The starting design is a nanobody of 117 residues, modelled against dynein light chain roadblock from Euthyneura. Every structure and outcome here is a computed prediction, and none comes from an experiment.

Target sequence: MSQQQVEEIMKRINSHKGVKALIIINKDGLLLKTNMEMNATTEQLIKNIHELSLAARRLIRDVDPHDDLMFLRTLSDKDEILISPDVNFTVIVIQEHSGDVSKVASDASWTS

Starting nanobody: QVQLQESGGGLVQPGGSLRLSCAASGSISRIRSVGWYRQAPGKQREPVAISNSRGKLEYAEPVKGRFTISRDNAQNKVYLQMNSLKPEDTAVYYCWLQQFGDIYISWGQGTQVTVSS

Predicted complex (target, then binder):
């Protein structure tokens, strides 16, 4: 993934409401870019996300070695973490529930 | 745009001291967080010390009480004072720097520290 491609992806992500953090790591988990202030908490978070990404990739390839992980999404009560691995980089976004999941659940109770 | 160069590494006996220096050059604006990582042979790069934008200092447990990070924003330098060195501190030490308004993390090339009798 080129510098230009990374910048364009970041612009599209930052245009979404509720984005709290953007993180780019290389294939070895080394931090390349982030808008988060770095401290012990953010360092541990990035390490944990990298380990999760590796485990998810292993799972997909164990099921079918000709397949590969395209995207991983985790949801918590407050936030979601979007993980998009590429050959040389992994793009990670932390955002509030944009309303995709929470709003759908709320709208379903409202309409039902 | 920001280049970092570490210096001050070397060979030292157990119990000795070293002071690492990290000089930043290039397109430097307002410095945010700075820190040090280290990488021992066959291991992943691990955090050592951080100085955040408000001056809060954080240290990895193995180095607490022995290492002190400091920074000179006017000269664009970061330091790591390493006292009471142990063989397990042997590693390549990398400085890193984060700037306000810039999402890039700048990494140095590393300096070798070897603690051996």
């Amino acid at each position: 993934m080129s510098q230009q491609q990374v910048e364009e992806i970041m612009k599209r992500i930052n245009s979404h409401k509720g984005v709290k953090a953007l993180i780019i790591i290389n294939k070895d988990g080394l931090l390349l870019k982030t808008n988060m202030e770095m401290n012990a908490t953010t360092e541990q978070l990035i390490k944990n996300i990298h380990e999760l990404s590796l485990a998810a990739r292993r799972l997909i390839r164990d099921v079918d070695p000709h397949d590969d992980l395209m995207f991983l999404r985790t949801l918590s009560d407050k936030d979601e973490i979007l993980i998009s691995p590429d050959v040389n980089f992994t793009v990670i976004v932390i955002q509030e529930h944009s309303g995709d999941v929470s709003k759908v659940a709320s709208d379903a109770s409202w309409t039902s | 745009q920001v280049q970092l160069q570490e210096s001050g590494g070397g060979l030292v006996q157990p119990g000795g001291s070293l002071r690492l220096s990290c000089a930043a050059s290039g397109s430097i604006s307002r410095i945010r967080s700075v820190g040090w990582y280290r990488q021992a042979p066959g291991k992943q790069r691990e955090p050592v010390a951080i100085s955040n934008s408000r001056g809060k200092l954080e240290y990895a447990e193995p180095v607490k009480g022995r290492f002190t990070i400091s920074r000179d924003n006017a000269q664009n330098k970061v330091y790591l004072q390493m006292n009471s060195l142990k063989p397990e501190d042997t590693a390549v030490y990398y400085c890193w720097l984060q700037q306000f308004g810039d999402i890039y993390i700048s990494w140095g090339q590393g300096t070798q520290v070897t603690v051996s009798s």

Residues are numbered sequentially along each chain, without an antibody numbering scheme. The binder's CDR3 runs alongside a target strand, with Ile103 and Ile105 pairing backbone to backbone with target Thr34 and Leu32. CDR1, CDR2 and binder Gln98 meet the following target loop, from Asn35 to Ala40, while framework residues touch target Leu30, Leu31 and Glu43. Each candidate makes one swap in the template, the best design so far.

## Position 53, lysine

Problem: Would lysine in place of Ser53 hurt the binder's grip?

Solution: Yes, predicted binding is far weaker. This CDR2 serine hydrogen-bonds to target Glu37 through its side chain and backbone, whereas the candidate has no reliable pose. Lysine complements glutamate in charge, but is probably too long for such a close contact.

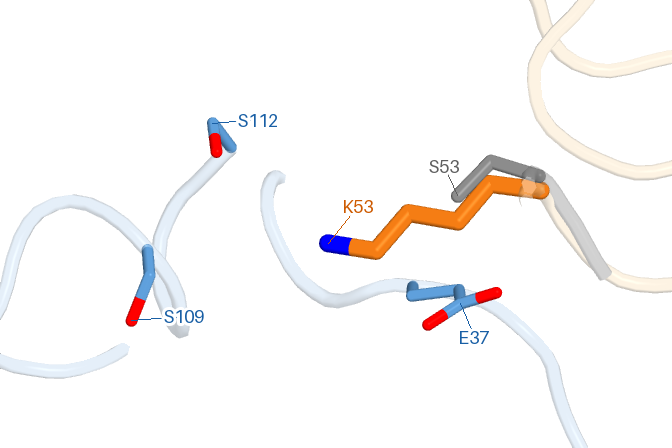
Lysine (orange, new) in place of Ser53 (gray, old), with target Glu37, Ser109 and Ser112 in blue. Throughout, dashed lines are the polar contacts of just the one model drawn; the text goes by what most predictions agree on, which may be fewer bonds.

## Position 52, tyrosine

Problem: Only swaps that improve binding are worth keeping. Does tyrosine in place of Asn52 qualify?

Solution: It doesn't; predicted binding falls sharply. Asn52, in CDR2, only grazes target Glu37 and Met38. With tyrosine the binder cannot be placed with confidence, suggesting too little room for a ring.

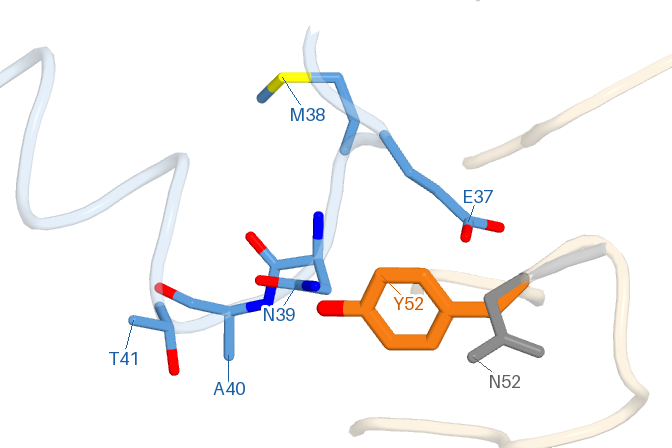
Tyrosine in place of Asn52, laid onto the earlier design's pose, with target Glu37 through Thr41.

## Position 32, phenylalanine

Problem: What does phenylalanine in place of Arg32 do to binding?

Solution: It is predicted to impair binding severely. This CDR1 arginine hydrogen-bonds to the backbone of target Asn35 and rests against Glu37. The candidate finds no dependable pose, plausibly because phenylalanine has neither a hydrogen-bond donor nor a charge suited to that acidic neighbor.

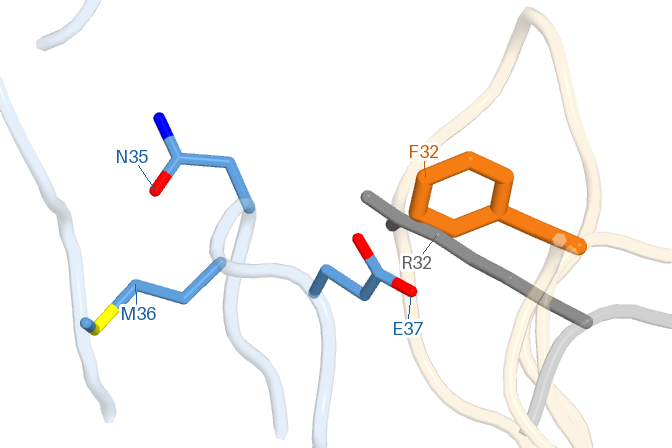
Phenylalanine in place of Arg32, with target Asn35, Met36 and Glu37.

## Position 98, asparagine

Problem: Would asparagine in place of Gln98 bind better or worse than the template?

Solution: Far worse, by prediction. Gln98, in CDR3, hydrogen-bonds to the target backbone at Met36 and Met38, and the candidate's placement is uncertain. Asparagine keeps the amide but is one carbon shorter, so it probably cannot reach.

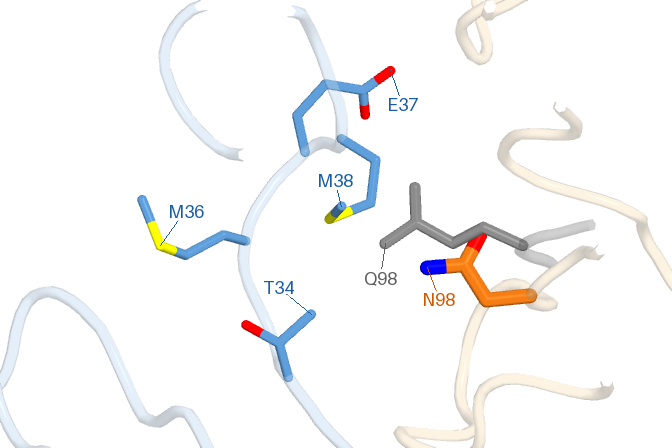
Asparagine in place of Gln98, with target Thr34, Met36, Glu37 and Met38.

## Position 52, leucine

Problem: Suppose the binder had leucine in place of Asn52. What would happen?

Solution: Binding is expected to weaken. Where asparagine brushes target Glu37 and Met38, leucine presses against Asn39, and elsewhere binder Tyr104 loses its hydrogen bond to target Gln3. A larger, greasy side chain may sit poorly beside this largely polar loop.

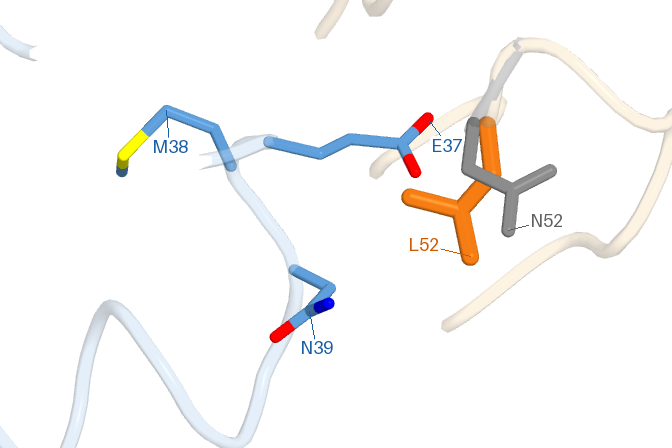
Leucine in place of Asn52, with target Glu37, Met38 and Asn39.

## Position 98, glutamate

Problem: Would glutamate in place of Gln98 loosen the binder's hold?

Solution: Yes, greatly, in the prediction. Glutamine bonds to the backbone of target Met36 and Met38, but no trustworthy pose emerges with glutamate. Although the length matches, glutamate cannot donate hydrogen bonds and brings negative charge near target Glu37, either of which could be responsible.

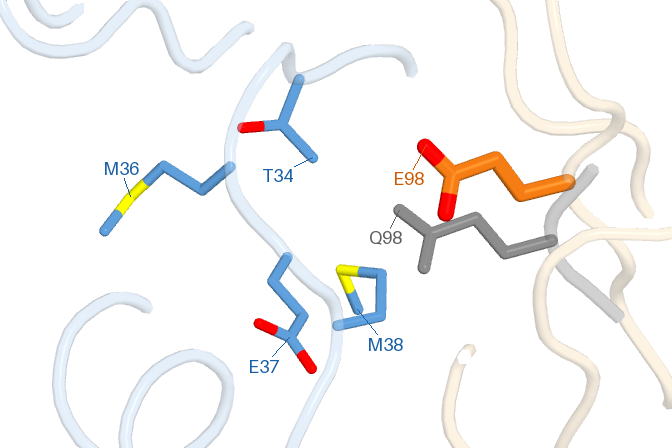
Glutamate in place of Gln98, with target Thr34, Met36, Glu37 and Met38.

## Position 52, threonine

Problem: Does threonine in place of Asn52 qualify as an improvement?

Solution: It qualifies; predicted binding goes up. Threonine keeps the faint contact with target Glu37 and Met38 and extends it to Asn39, against which binder Glu58 now also packs. A compact polar residue may let CDR2 settle, though the contact changes are modest. This candidate becomes the template.

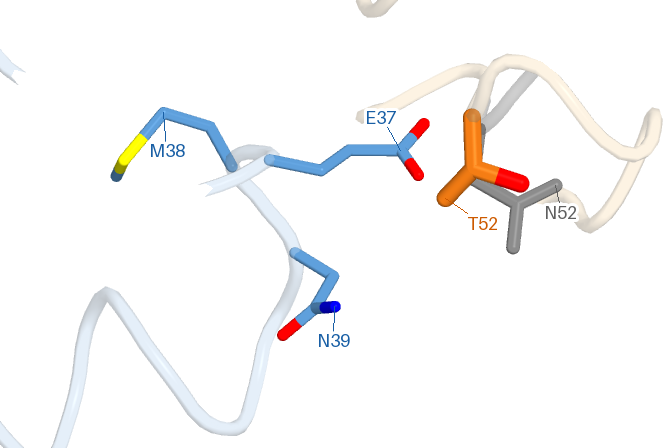
Threonine in place of Asn52, with target Glu37, Met38 and Asn39.

## Position 54, lysine

Problem: How does lysine in place of Arg54 affect binding?

Solution: It leaves predicted binding about the same. Neither side chain at this CDR2 position makes lasting contact with the target, and the positive charge is preserved. The template keeps arginine.

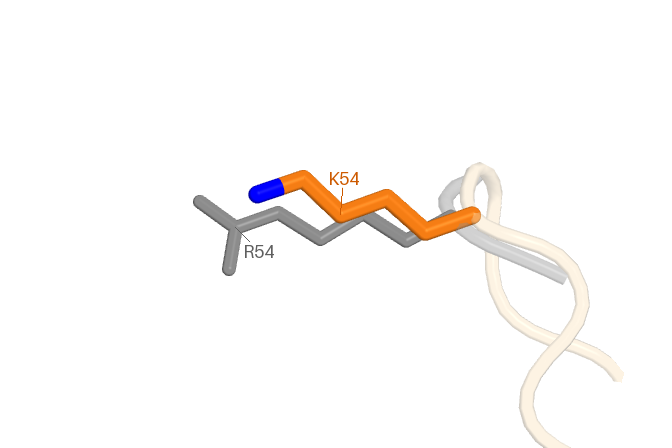
Lysine in place of Arg54, with no target residue close enough to be drawn.

## Position 104, leucine

Problem: Would leucine in place of Tyr104 bind better or worse than the template?

Solution: Better, as modelled. In the current template, this CDR3 tyrosine hydrogen-bonds to target Gln3 and Glu7 and lies against Glu7 and Lys33. Leucine retains only the packing with Lys33, so the contacts do not explain the gain; perhaps the ring is an awkward fit. Leu104 is carried forward.

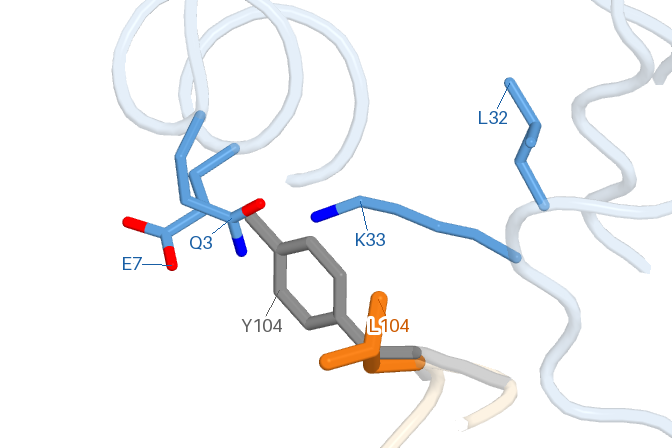
Leucine in place of Tyr104, with target Gln3, Glu7, Leu32 and Lys33.

## Position 104, aspartate

Problem: Suppose aspartate were put in place of Leu104. What would binding do?

Solution: It is predicted to improve. Leucine merely leans on target Lys33, whereas aspartate forms a salt bridge with it. A short polar partner seems to suit the lysine's charged tip better than a hydrocarbon does. Asp104 joins Thr52 in the template.

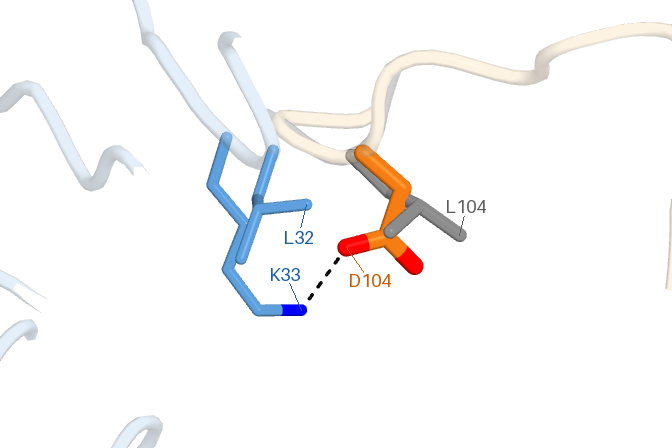
Aspartate in place of Leu104, with target Leu32 and Lys33.

## Position 32, proline

Problem: Would proline in place of Arg32 hurt the binder's grip?

Solution: Yes, computed binding is much weaker. Arginine's contacts with target Asn35 and Glu37 vanish, and neighboring binder Ser33 loses its hold on Glu37 and Met38. A new hydrogen bond from binder Gln98 to the backbone of target Thr34 does not compensate. Like phenylalanine, proline lacks arginine's polar reach, and its rigidity may also distort CDR1.

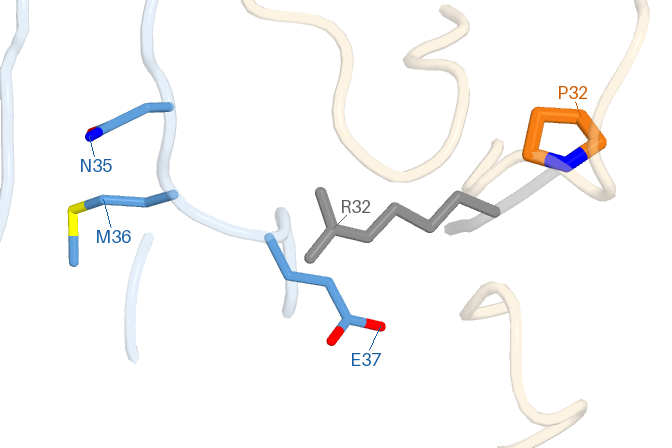
Proline in place of Arg32, with target Asn35, Met36 and Glu37.

## Position 104, asparagine

Problem: If only gains count, does asparagine in place of Asp104 qualify?

Solution: It doesn't; predicted binding is essentially flat. The salt bridge to target Lys33 becomes a hydrogen bond, suggesting that a short polar partner matters more than the charge itself. Aspartate stays.

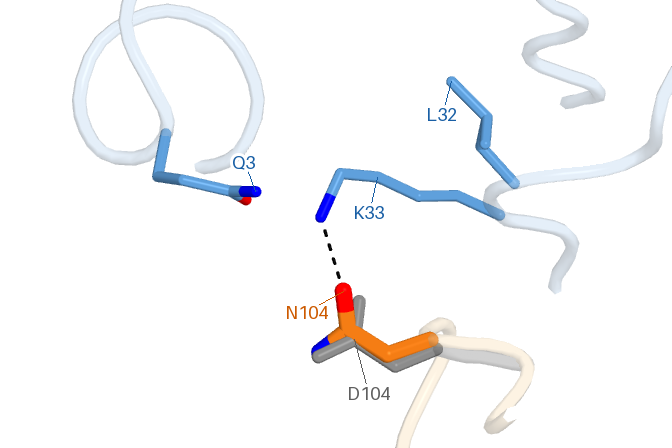
Asparagine in place of Asp104, with target Gln3, Leu32 and Lys33.

## Position 52, asparagine

Problem: What does asparagine in place of Thr52 do to binding?

Solution: Restoring the original residue leaves predicted binding roughly unchanged. Light contact with target Glu37 and Met38 persists, while that with Asn39 disappears. Threonine stays, but its earlier advantage does not show with Asp104 present, so that gain deserves caution.

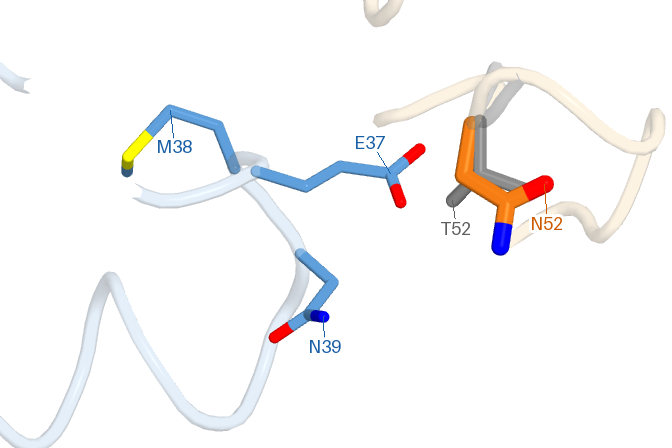
Asparagine in place of Thr52, with target Glu37, Met38 and Asn39.

## Position 103, valine

Problem: Would valine in place of Ile103 bind better or worse than the template?

Solution: Neither; the prediction is about the same. Both residues nestle against target Met10, Lys33, Thr34 and Asn35 and pair with the backbone of Thr34. Valine shares isoleucine's strand-friendly branching, and the missing carbon appears dispensable. The template retains isoleucine.

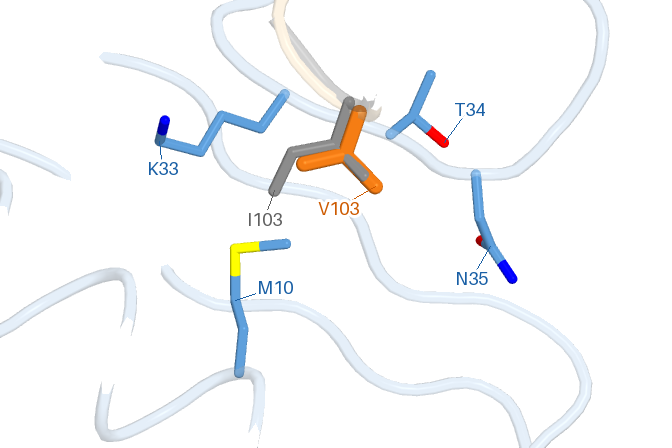
Valine in place of Ile103, with target Met10, Lys33, Thr34 and Asn35.

## Position 102, serine

Problem: Suppose the binder carried serine in place of Asp102. What would follow?

Solution: Little change in binding is expected. Either residue at this CDR3 position only skims target Thr34, so the charge seems unimportant. Binder Gln98 gains packing against target Met38 without evident benefit, and the swap is not kept.

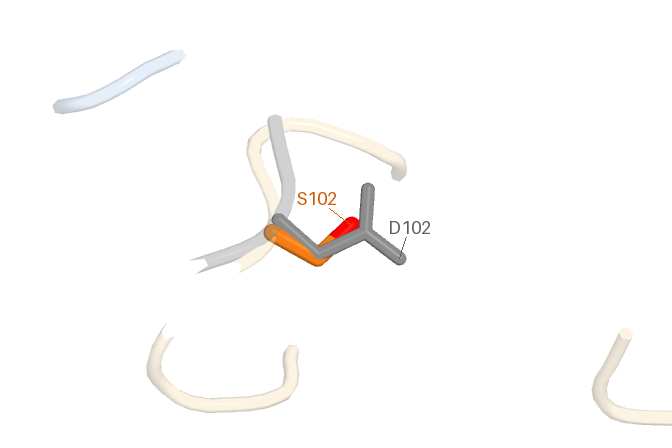
Serine in place of Asp102, with no target residue close enough to be drawn.

## Position 98, threonine

Problem: Would threonine in place of Gln98 weaken the binder's hold?

Solution: Yes, predicted binding drops steeply. Glutamine's hydrogen bonds to the backbone of target Met36 and Met38 give way to a glancing contact with Met38. Together with asparagine and glutamate, this suggests that the site needs both glutamine's length and its amide. Gln98 stays.

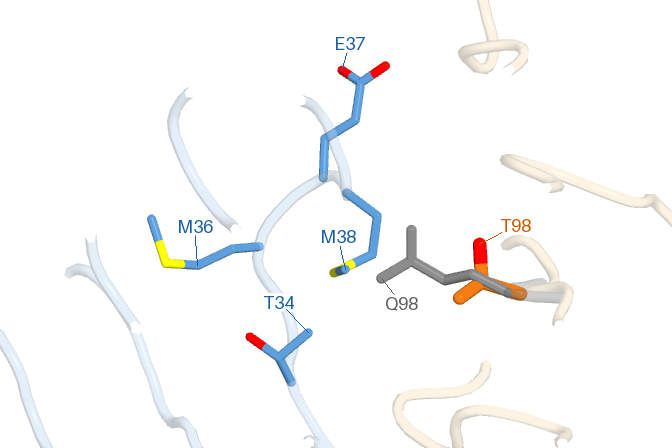
Threonine in place of Gln98, with target Thr34, Met36, Glu37 and Met38.

## What this target wants

The best design has threonine in place of Asn52 and aspartate in place of Tyr104, and is predicted to bind far better than the starting nanobody, with a confidently modelled interface.

Final sequence: QVQLQESGGGLVQPGGSLRLSCAASGSISRIRSVGWYRQAPGKQREPVAISTSRGKLEYAEPVKGRFTISRDNAQNKVYLQMNSLKPEDTAVYYCWLQQFGDIDISWGQGTQVTVSS

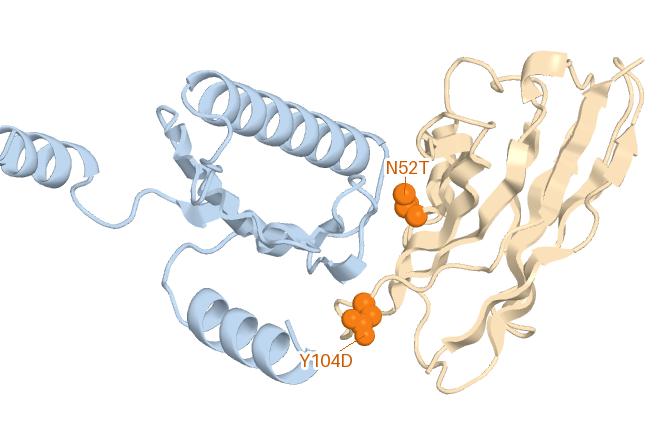
The final complex, with the target pale blue, the binder pale orange and the side chains that differ from the start as orange spheres.

The predictions favor keeping the binder's polar contacts with the target loop: Arg32 reaching Asn35, Ser53 beside Glu37, and Gln98 bonding to the backbone of Met36 and Met38. Along the target strand, they favor a branched hydrophobic residue at binder position 103, either isoleucine or valine, and a short polar one at 104, aspartate or asparagine, facing Lys33. Binder position 52 does best with threonine or asparagine, while 54 and 102 tolerate the swaps tried.

Binder Ser33, Tyr37, Arg45, Pro47, Ile50, Glu58, Trp96, Ile105 and Trp107 also carry the interface, but their preferences are untested. The predictions argue against bulky or greasy residues at 52, lysine at 53, phenylalanine or proline at 32, and a shorter or acidic side chain at 98.